The target is a DUF1330 domain-containing protein from bacteria, and the patch addressed here sets a mixed chemical problem. Greasy side chains (methionine, phenylalanine and isoleucine) sit close to charged ones, and the charges come in both signs, glutamates beside arginines. A binder has to cover the greasy part without stranding polar groups, and it has to place each of its own charges near an opposite one. The candidate was a minibinder of 78 residues, with two helices and the loop between them facing the target. Every structure and every verdict below came from computation, not from a laboratory measurement, so whether any of these designs truly binds is unknown.

Target sequence: MNGLLSMTETKKGYLIILFQSINNMEKFEAYRQLAAPVLENCGARFLTRGMPEKTYEHGQSERVVLLEFDSVAAAISLYESPAYQESLKALGDGAVRDVRIVAGY

Starting binder sequence: SSEELKEIIEILKKQQEILYEMRKKVMEKLDAMPLGDSGGEEKKILKKIFNILTKILNILKRKRRKAEEELEEEEEEQ

The two are predicted to dock like this:
Amino acid sequence: MNGLLSMTETKKGYLIILFQSINNMEKFEAYRQLAAPVLENCGARFLTRGMPEKTYEHGQSERVVLLEFDSVAAAISLYESPAYQESLKALGDGAVRDVRIVAGY
Amino acid sequence: SSEELKEIIEILKKQQEILYEMRKKVMEKLDAMPLGDSGGEEKKILKKIFNILTKILNILKRKRRKAEEELEEEEEEQ
Repeated sequence: MNGLLSMTETKKGYLIILFQSINNMEKFEAYRQLAAPVLENCGARFLTRGMPEKTYEHGQSERVVLLEFDSVAAAISLYESPAYQESLKALGDGAVRDVRIVAGY
Repeated sequence: SSEELKEIIEILKKQQEILYEMRKKVMEKLDAMPLGDSGGEEKKILKKIFNILTKILNILKRKRRKAEEELEEEEEEQ
């Protein structure tokens, strides 16, 4: 099971959450209470979740979350799921985020 | 003067670095606590501290931006 198998398998999907600001910790915590079980039970793997150790250029000293999914479709399905969308309503204007989904190699 | 503006900008940069480190530590402490309201008064205070640090950071960022704009204007006049 090696590189030849990866040529015939679905590429990974990555959900990248770059926080631009967290303006209301109460709303952020409400989001986390609703989002944590959804994210932990969706089959994704957290690759990082925390504050930057170093920033360059336009990098902001704000929370970063990186999740790995079995596919781009799985990442999209998680983000668009009713449970995750409910968590975004709780977040409201408590944070501003730059959220991207990209394919792996 | 351009010299005084450069000194002010450097002070603001150092203050921002300190406040970002404090905010990072508060977030890390909050991340280590149970979700929800089970953390009691300590968690409530830490959330308030985070919000206050964020407000102070936003003020410092605006002041730094204004100082940088003033410096650029003075150097263009030279």

In the starting model, the binder's first helix carried most of the charge pairing. Its Arg23 paired with the target's Glu62, its Lys24 with the target's Glu53, and its Asp31 with the target's Arg32 and Arg63. Binder Met27, on the same helix, covered the target's Met25, Phe28 and Met51. From the second helix, binder Phe50 rested against the target's Ile22 and Met25, while binder Asn51 hydrogen-bonded to the target's Met25 backbone and to Glu26. This was the first current lead.

Trial 1 put glutamate in place of Arg23, on the binder's first helix. The swap made a poorer predicted binder, and the current lead stayed. Arg23 had formed a salt bridge with the target's Glu62; the new glutamate kept only a faint contact with the target's Met51. The likely reason is charge: a negative side chain had replaced a positive one beside a negative target residue. Binder Tyr20 picked up new contacts with the target's Met51 and Pro52, but they did not make up the difference.

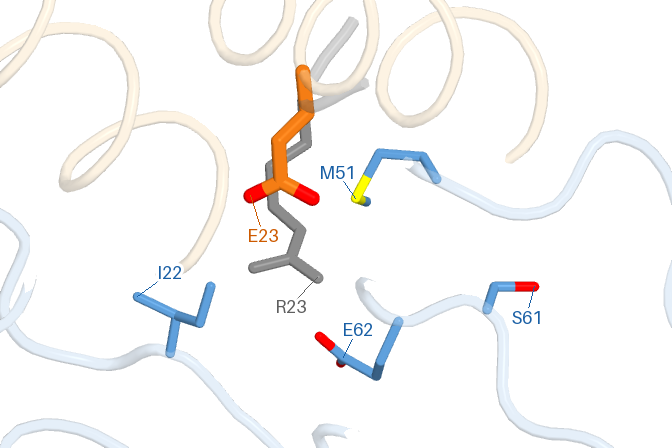
Glutamate in place of Arg23, with the target's Ile22, Met51, Ser61 and Glu62; the old side chain is gray, the new one orange and the target's residues blue. In every panel, a dashed line is a polar contact in that particular model; a bond that most other predictions lack is treated as absent in the text.

Trial 2 put methionine in place of Lys24, one position further along the same helix. It was disfavored by the calculation, so the lead was unchanged. Lysine had done two jobs, touching the target's Met51 and forming a salt bridge with the target's Glu53. Methionine kept the first and, being uncharged, could not do the second. That lost charge pair probably explains the result.

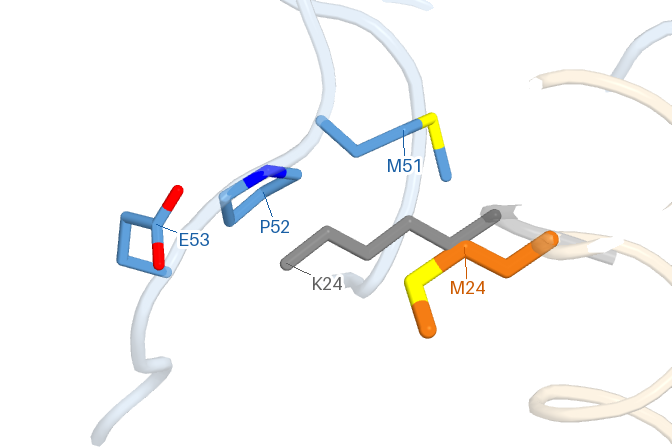
Methionine in place of Lys24, with the target's Met51, Pro52 and Glu53.

Trial 3 combined three swaps: glutamate in place of Tyr20 on the first helix, and arginine in place of Lys47 and tryptophan in place of Phe50 on the second. Together they were expected to make a stronger binder, and this design became the current lead. Glu20 still touched the target's Ser61, as the tyrosine had. Arg47 reached beyond the target's Met25 to Glu26 and Glu29, and formed a salt bridge with Glu29, while binder Lys43 lost its own salt bridge to that residue. Trp50 kept the contacts with the target's Ile22 and Met25 and added a hydrogen bond to the backbone of Ile22. A larger aromatic that can also hydrogen-bond plausibly suits that spot, but the three swaps came together and the trial cannot divide the credit.

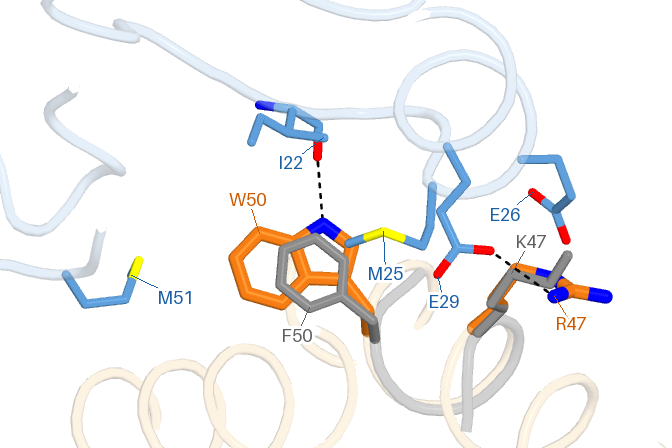
Arginine in place of Lys47 and tryptophan in place of Phe50, with the target's Ile22, Met25, Glu26, Glu29 and Met51.

Trial 4 put methionine in place of Leu35, in the loop between the helices. Predicted affinity hardly moved, and the current lead was kept. Leucine had rested against the target's Arg32; methionine did too, and also touched the target's Gln33 and Ala36. Both side chains are greasy and similar in size, which may be why the exchange was close to neutral, even with the extra contacts.

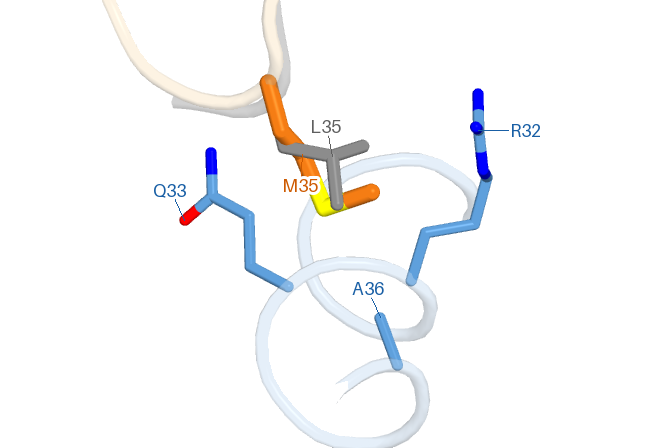
Methionine in place of Leu35, with the target's Arg32, Gln33 and Ala36.

Trial 5 returned to position 47 on the second helix, putting methionine in place of Arg47. The modelled interface improved, and the design with Met47 became the current lead. Methionine gave up the arginine's salt bridge with the target's Glu29 but still covered the target's Met25, Glu26 and Glu29. Meanwhile binder Lys43 regained a salt bridge with Glu29, and the backbone of binder Gly36 formed a hydrogen bond with the same residue. A plausible reading is that a greasy side chain suits the neighborhood of Met25, with Lys43 left to answer the glutamate's charge.

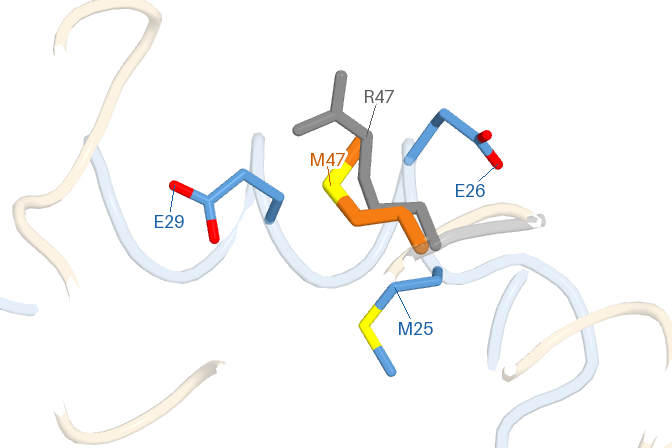
Methionine in place of Arg47, with the target's Met25, Glu26 and Glu29.

Trial 6 put glutamine in place of Met27, in the middle of the first helix. This was a poorer predicted binder, and the lead did not change. Met27 had touched the target's Phe28, Met51 and Arg63. Glutamine held on to the last two and gained a hydrogen bond to Arg63, but lost Phe28. A polar side chain is probably a weak substitute for a greasy one between a phenylalanine and a methionine, whatever it gains at the arginine.

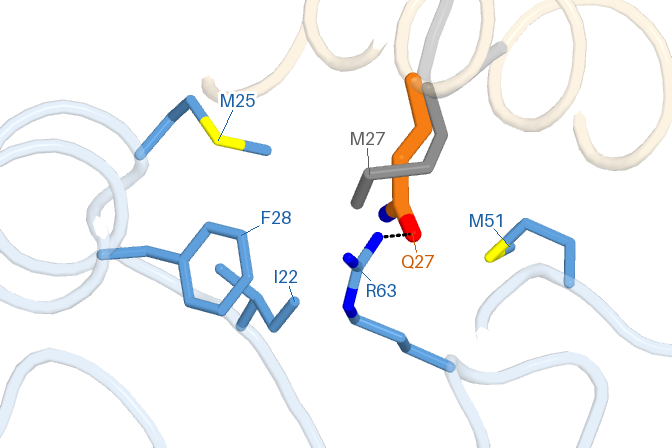
Glutamine in place of Met27, with the target's Ile22, Met25, Phe28, Met51 and Arg63.

Trial 7 made the same glutamine swap at Met27 and added tyrosine in place of both Met47 and Trp50 on the second helix. Predicted affinity decreased sharply, and the current lead stood. Gln27 again lost the target's Phe28. Tyr47 touched the same three target residues as the methionine had, whereas Tyr50 kept only Met25, losing Ile22, Met51 and the backbone hydrogen bond. The glutamine was already unfavorable alone; the further drop came with the two tyrosines, and the shrunken contact at position 50 is a likely contributor, though not an isolated one.

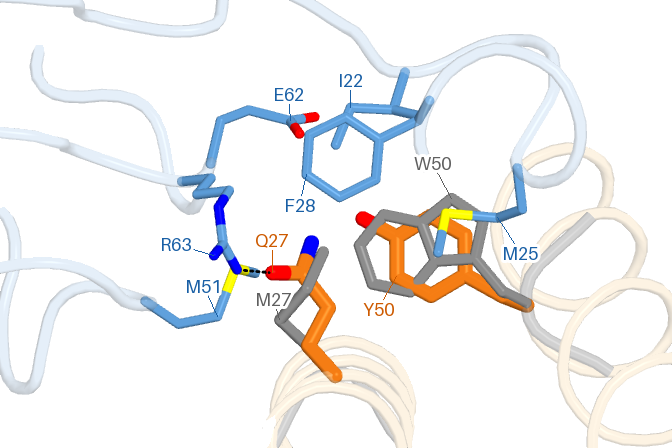
Glutamine in place of Met27 and tyrosine in place of Trp50, with the target's Ile22, Met25, Phe28, Met51, Glu62 and Arg63.

Trial 8 put tryptophan in place of Glu20 and methionine in place of Arg23 on the first helix, and aspartate in place of Gly36 in the loop. The calculation disfavored the set, leaving the lead as it was. Trp20 touched the target's Pro52 as well as Ser61. Met23, however, had no consistent contact, where Arg23 had paired with the target's Glu62 and hydrogen-bonded to the backbone of Ser61. Asp36 lost the backbone hydrogen bond to the target's Glu29. The missing positive charge at position 23 is the likeliest cause, in keeping with trial 1, but the three swaps were not separated.

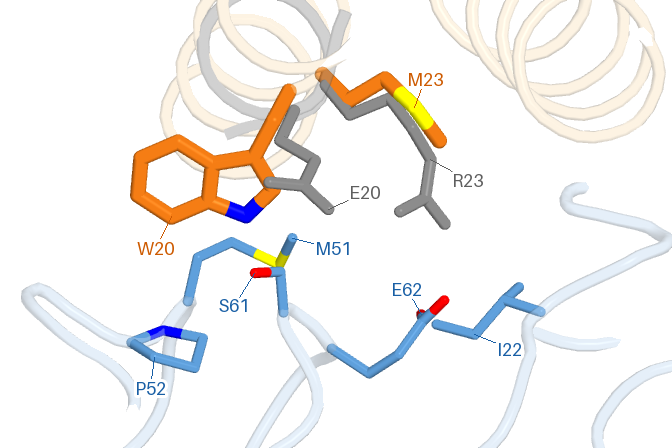
Tryptophan in place of Glu20 and methionine in place of Arg23, with the target's Ile22, Met51, Pro52, Ser61 and Glu62.

Trial 9 put aspartate in place of Met27 and tyrosine in place of Asp31 on the first helix, with tryptophan in place of Met47 on the second. The result was expected to be a much weaker binder, and the lead remained. Asp27 formed a salt bridge with the target's Arg63 but lost the target's Phe28. Tyr31 gave up salt bridges with the target's Arg32 and Arg63 for broader contact and one hydrogen bond to Arg63. Trp47 added contacts with the target's Ile22 and Phe28 and a hydrogen bond to Glu29. So much new contact makes the large drop hard to explain fully; a charged group in Met27's greasy setting is one plausible part of it.

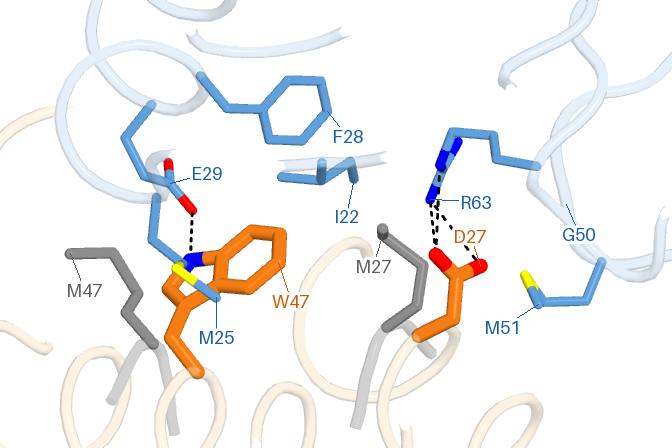
Tryptophan in place of Met47 and aspartate in place of Met27, with the target's Ile22, Met25, Phe28, Glu29, Gly50, Met51 and Arg63.

Trial 10 put leucine in place of Gly36, in the loop. The prediction was essentially unchanged, and the current lead was retained. The glycine's backbone hydrogen bond to the target's Glu29 disappeared, and the leucine side chain found no consistent contact of its own. The neighboring Leu35 of the binder gained a backbone hydrogen bond to the target's Gln33, which may have balanced the loss.

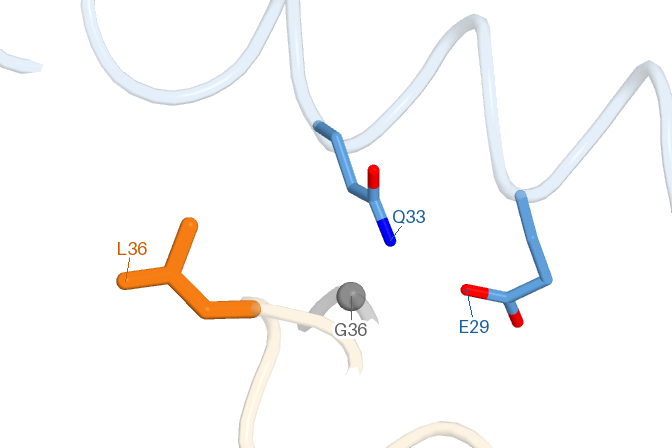
Leucine in place of Gly36, with the target's Glu29 and Gln33.

Trial 11 changed three residues on the second helix: valine in place of Trp50, aspartate in place of Asn51 and valine in place of Thr54. The modelled interface deteriorated, and the lead was not replaced. Val50 touched only the target's Met25, losing Ile22, Met51 and the hydrogen bond to the backbone of Ile22. Asp51 kept its hydrogen bond to the backbone of Met25 but lost the one to the target's Glu26, perhaps because both side chains are acidic. Val54 made little contact, as threonine had. The small valine at position 50 probably hurt, but it was not tested alone.

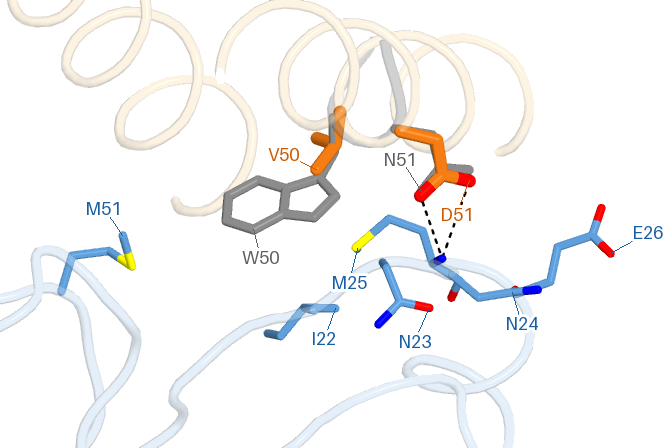
Aspartate in place of Asn51 and valine in place of Trp50, with the target's Ile22, Asn23, Asn24, Met25, Glu26 and Met51.

Trial 12 put valine in place of Lys24 and tyrosine in place of Leu30 on the first helix, and arginine in place of Asn51 on the second. It was a far poorer predicted binder, and the current lead held. Val24 lost the salt bridge with the target's Glu53, just as methionine had in trial 2. Arg51 lost both of asparagine's hydrogen bonds and made no consistent contact. Tyr30, by contrast, gained contacts with the target's Phe28 and Arg32 and hydrogen bonds to Glu29 and Arg32. Those gains evidently did not offset the polar partnerships lost at the other two positions.

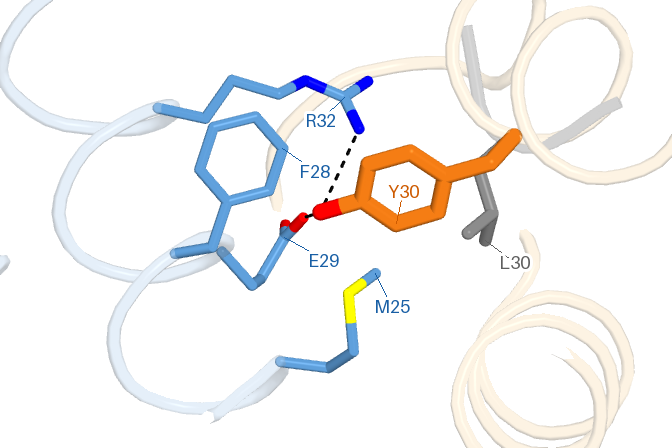
Tyrosine in place of Leu30, with the target's Met25, Phe28, Glu29 and Arg32.

Trial 13 put lysine in place of Arg23 and phenylalanine in place of Met27 on the first helix, and phenylalanine in place of Asn51 on the second. Predicted affinity fell by a large margin, so the lead carried on. Lys23 kept the salt bridge with the target's Glu62 but lost the hydrogen bond to the backbone of Ser61. Phe27 touched everything Met27 had, plus the target's Ile22 and Met25. Phe51 lost both of asparagine's hydrogen bonds, keeping a faint contact with the target's Asn23. A greasy ring cannot replace those bonds, which probably accounts for some of the drop, though the shares are unknown.

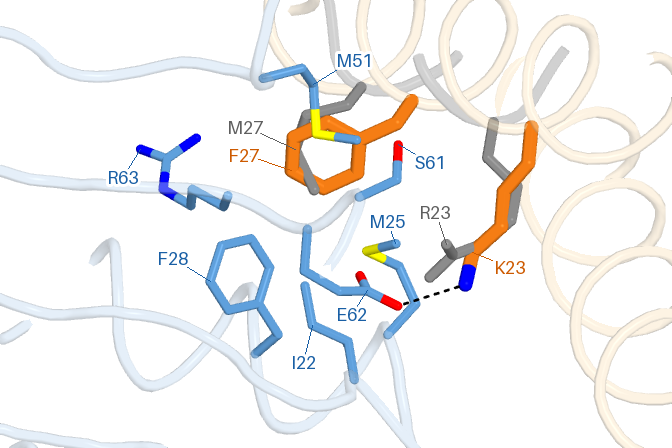
Phenylalanine in place of Met27 and lysine in place of Arg23, with the target's Ile22, Met25, Phe28, Met51, Ser61, Glu62 and Arg63.

Trial 14 put isoleucine in place of Thr54, on the second helix at the edge of the contact area. It was a poorer predicted binder, and the current lead was unaltered. Threonine had only grazed the target's Ile22 and Asn23, while isoleucine made firmer contact with Asn23. The contacts therefore do not explain the loss.

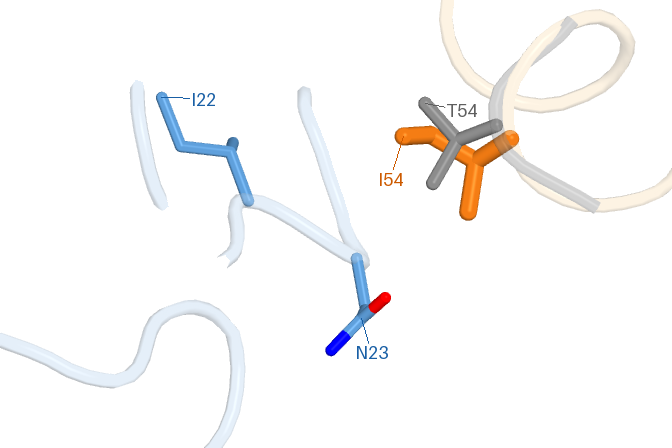
Isoleucine in place of Thr54, with the target's Ile22 and Asn23.

Trial 15 put glutamine in place of Glu20, on the first helix. The calculation saw no real difference, and the lead kept its glutamate. Both side chains touched the target's Ser61, and although binder Arg23 lost its hydrogen bond to the backbone of that serine, its salt bridge remained. The negative charge at position 20 seems to matter little.

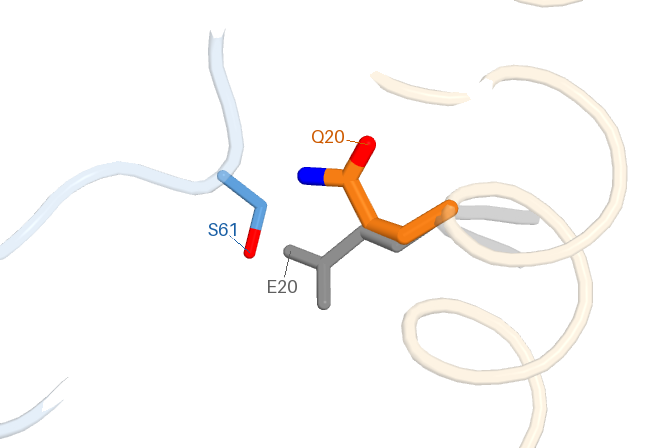
Glutamine in place of Glu20, with the target's Ser61.

Trial 16 put serine in place of Gly36, in the loop. The predicted binding stayed level, and the current lead was kept. As with leucine, the backbone hydrogen bond to the target's Glu29 vanished and the new side chain made no consistent contact. That bond was probably worth little in the calculation.

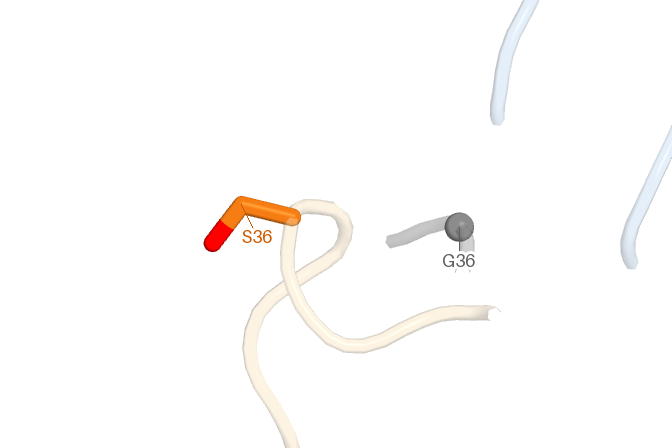
Serine in place of Gly36, with the old binder laid onto the new pose; no target residue is close enough to be drawn.

Trial 17 put tryptophan in place of Asn51, on the second helix. This was expected to be a weaker binder, and the lead was not displaced. Asparagine's hydrogen bonds to the target's Glu26 and the Met25 backbone were both lost, leaving a faint contact with the target's Asn23. Binder Met27 also lost the target's Arg63, and binder Leu30 lost Met25. Losing the polar pairings at position 51 is the simplest explanation.

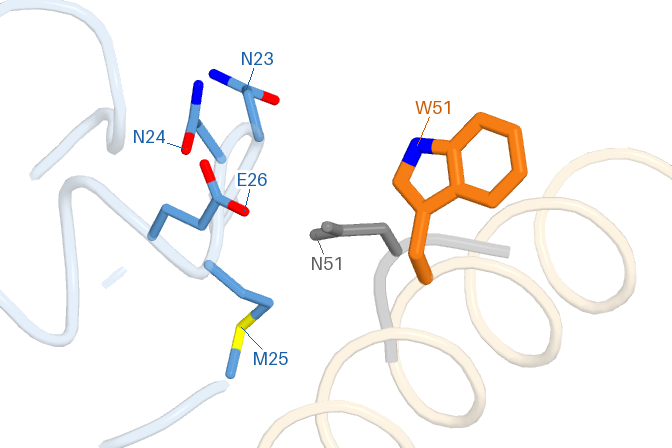
Tryptophan in place of Asn51, with the target's Asn23, Asn24, Met25 and Glu26.

The overall best was therefore the design from trial 5, which differs from the start by glutamate at position 20, methionine at 47 and tryptophan at 50. It is a far better predicted binder than the starting design.

Final binder sequence: SSEELKEIIEILKKQQEILEEMRKKVMEKLDAMPLGDSGGEEKKILMKIWNILTKILNILKRKRRKAEEELEEEEEEQ

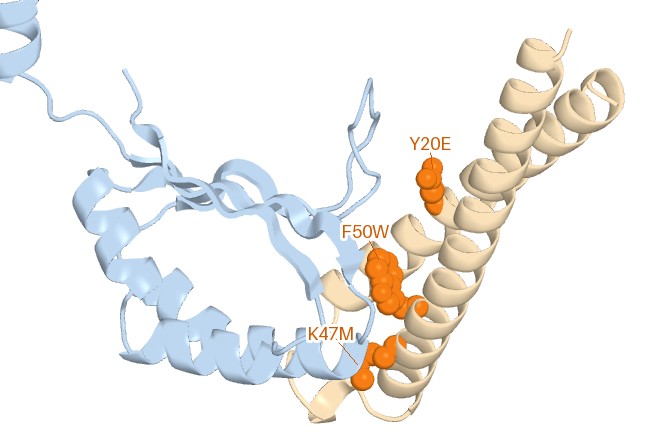
The whole final complex, with the target in pale blue, the binder in pale orange and the side chains that differ from the start shown as orange spheres.

What the predictions favor is a binder that matches each part of this patch in kind. On the first helix, they favor a positive side chain at 23, facing the target's Glu62, and lysine at 24, facing Glu53. Glutamate at 23 and methionine at 24 each lost ground alone. Between them and the target's Phe28, position 27 favors methionine over glutamine; aspartate and phenylalanine there appeared only in losing combinations, so their own effects remain open.

On the second helix, position 47 favors methionine over arginine beside the target's Met25, with Lys43 nearby to pair with Glu29. Larger aromatics at 47 were tried only alongside changes at 27. Position 50 appears to want a broad aromatic such as tryptophan against Ile22, Met25 and Met51, although no trial isolated it. Position 51 favors asparagine, whose hydrogen bonds to Glu26 and the Met25 backbone were lost with tryptophan. Threonine at 54 was preferred to isoleucine, for reasons the contacts do not show.

Some places look forgiving: glutamate or glutamine at 20, leucine or methionine at 35, and glycine, leucine or serine at 36. The things to avoid are reversing or removing the positive charges that face the target's glutamates, putting a polar side chain in Met27's place, and giving up Asn51's hydrogen bonds for bulk. Extra contact alone is a poor guide, since several swaps gained it and were still predicted to bind less well.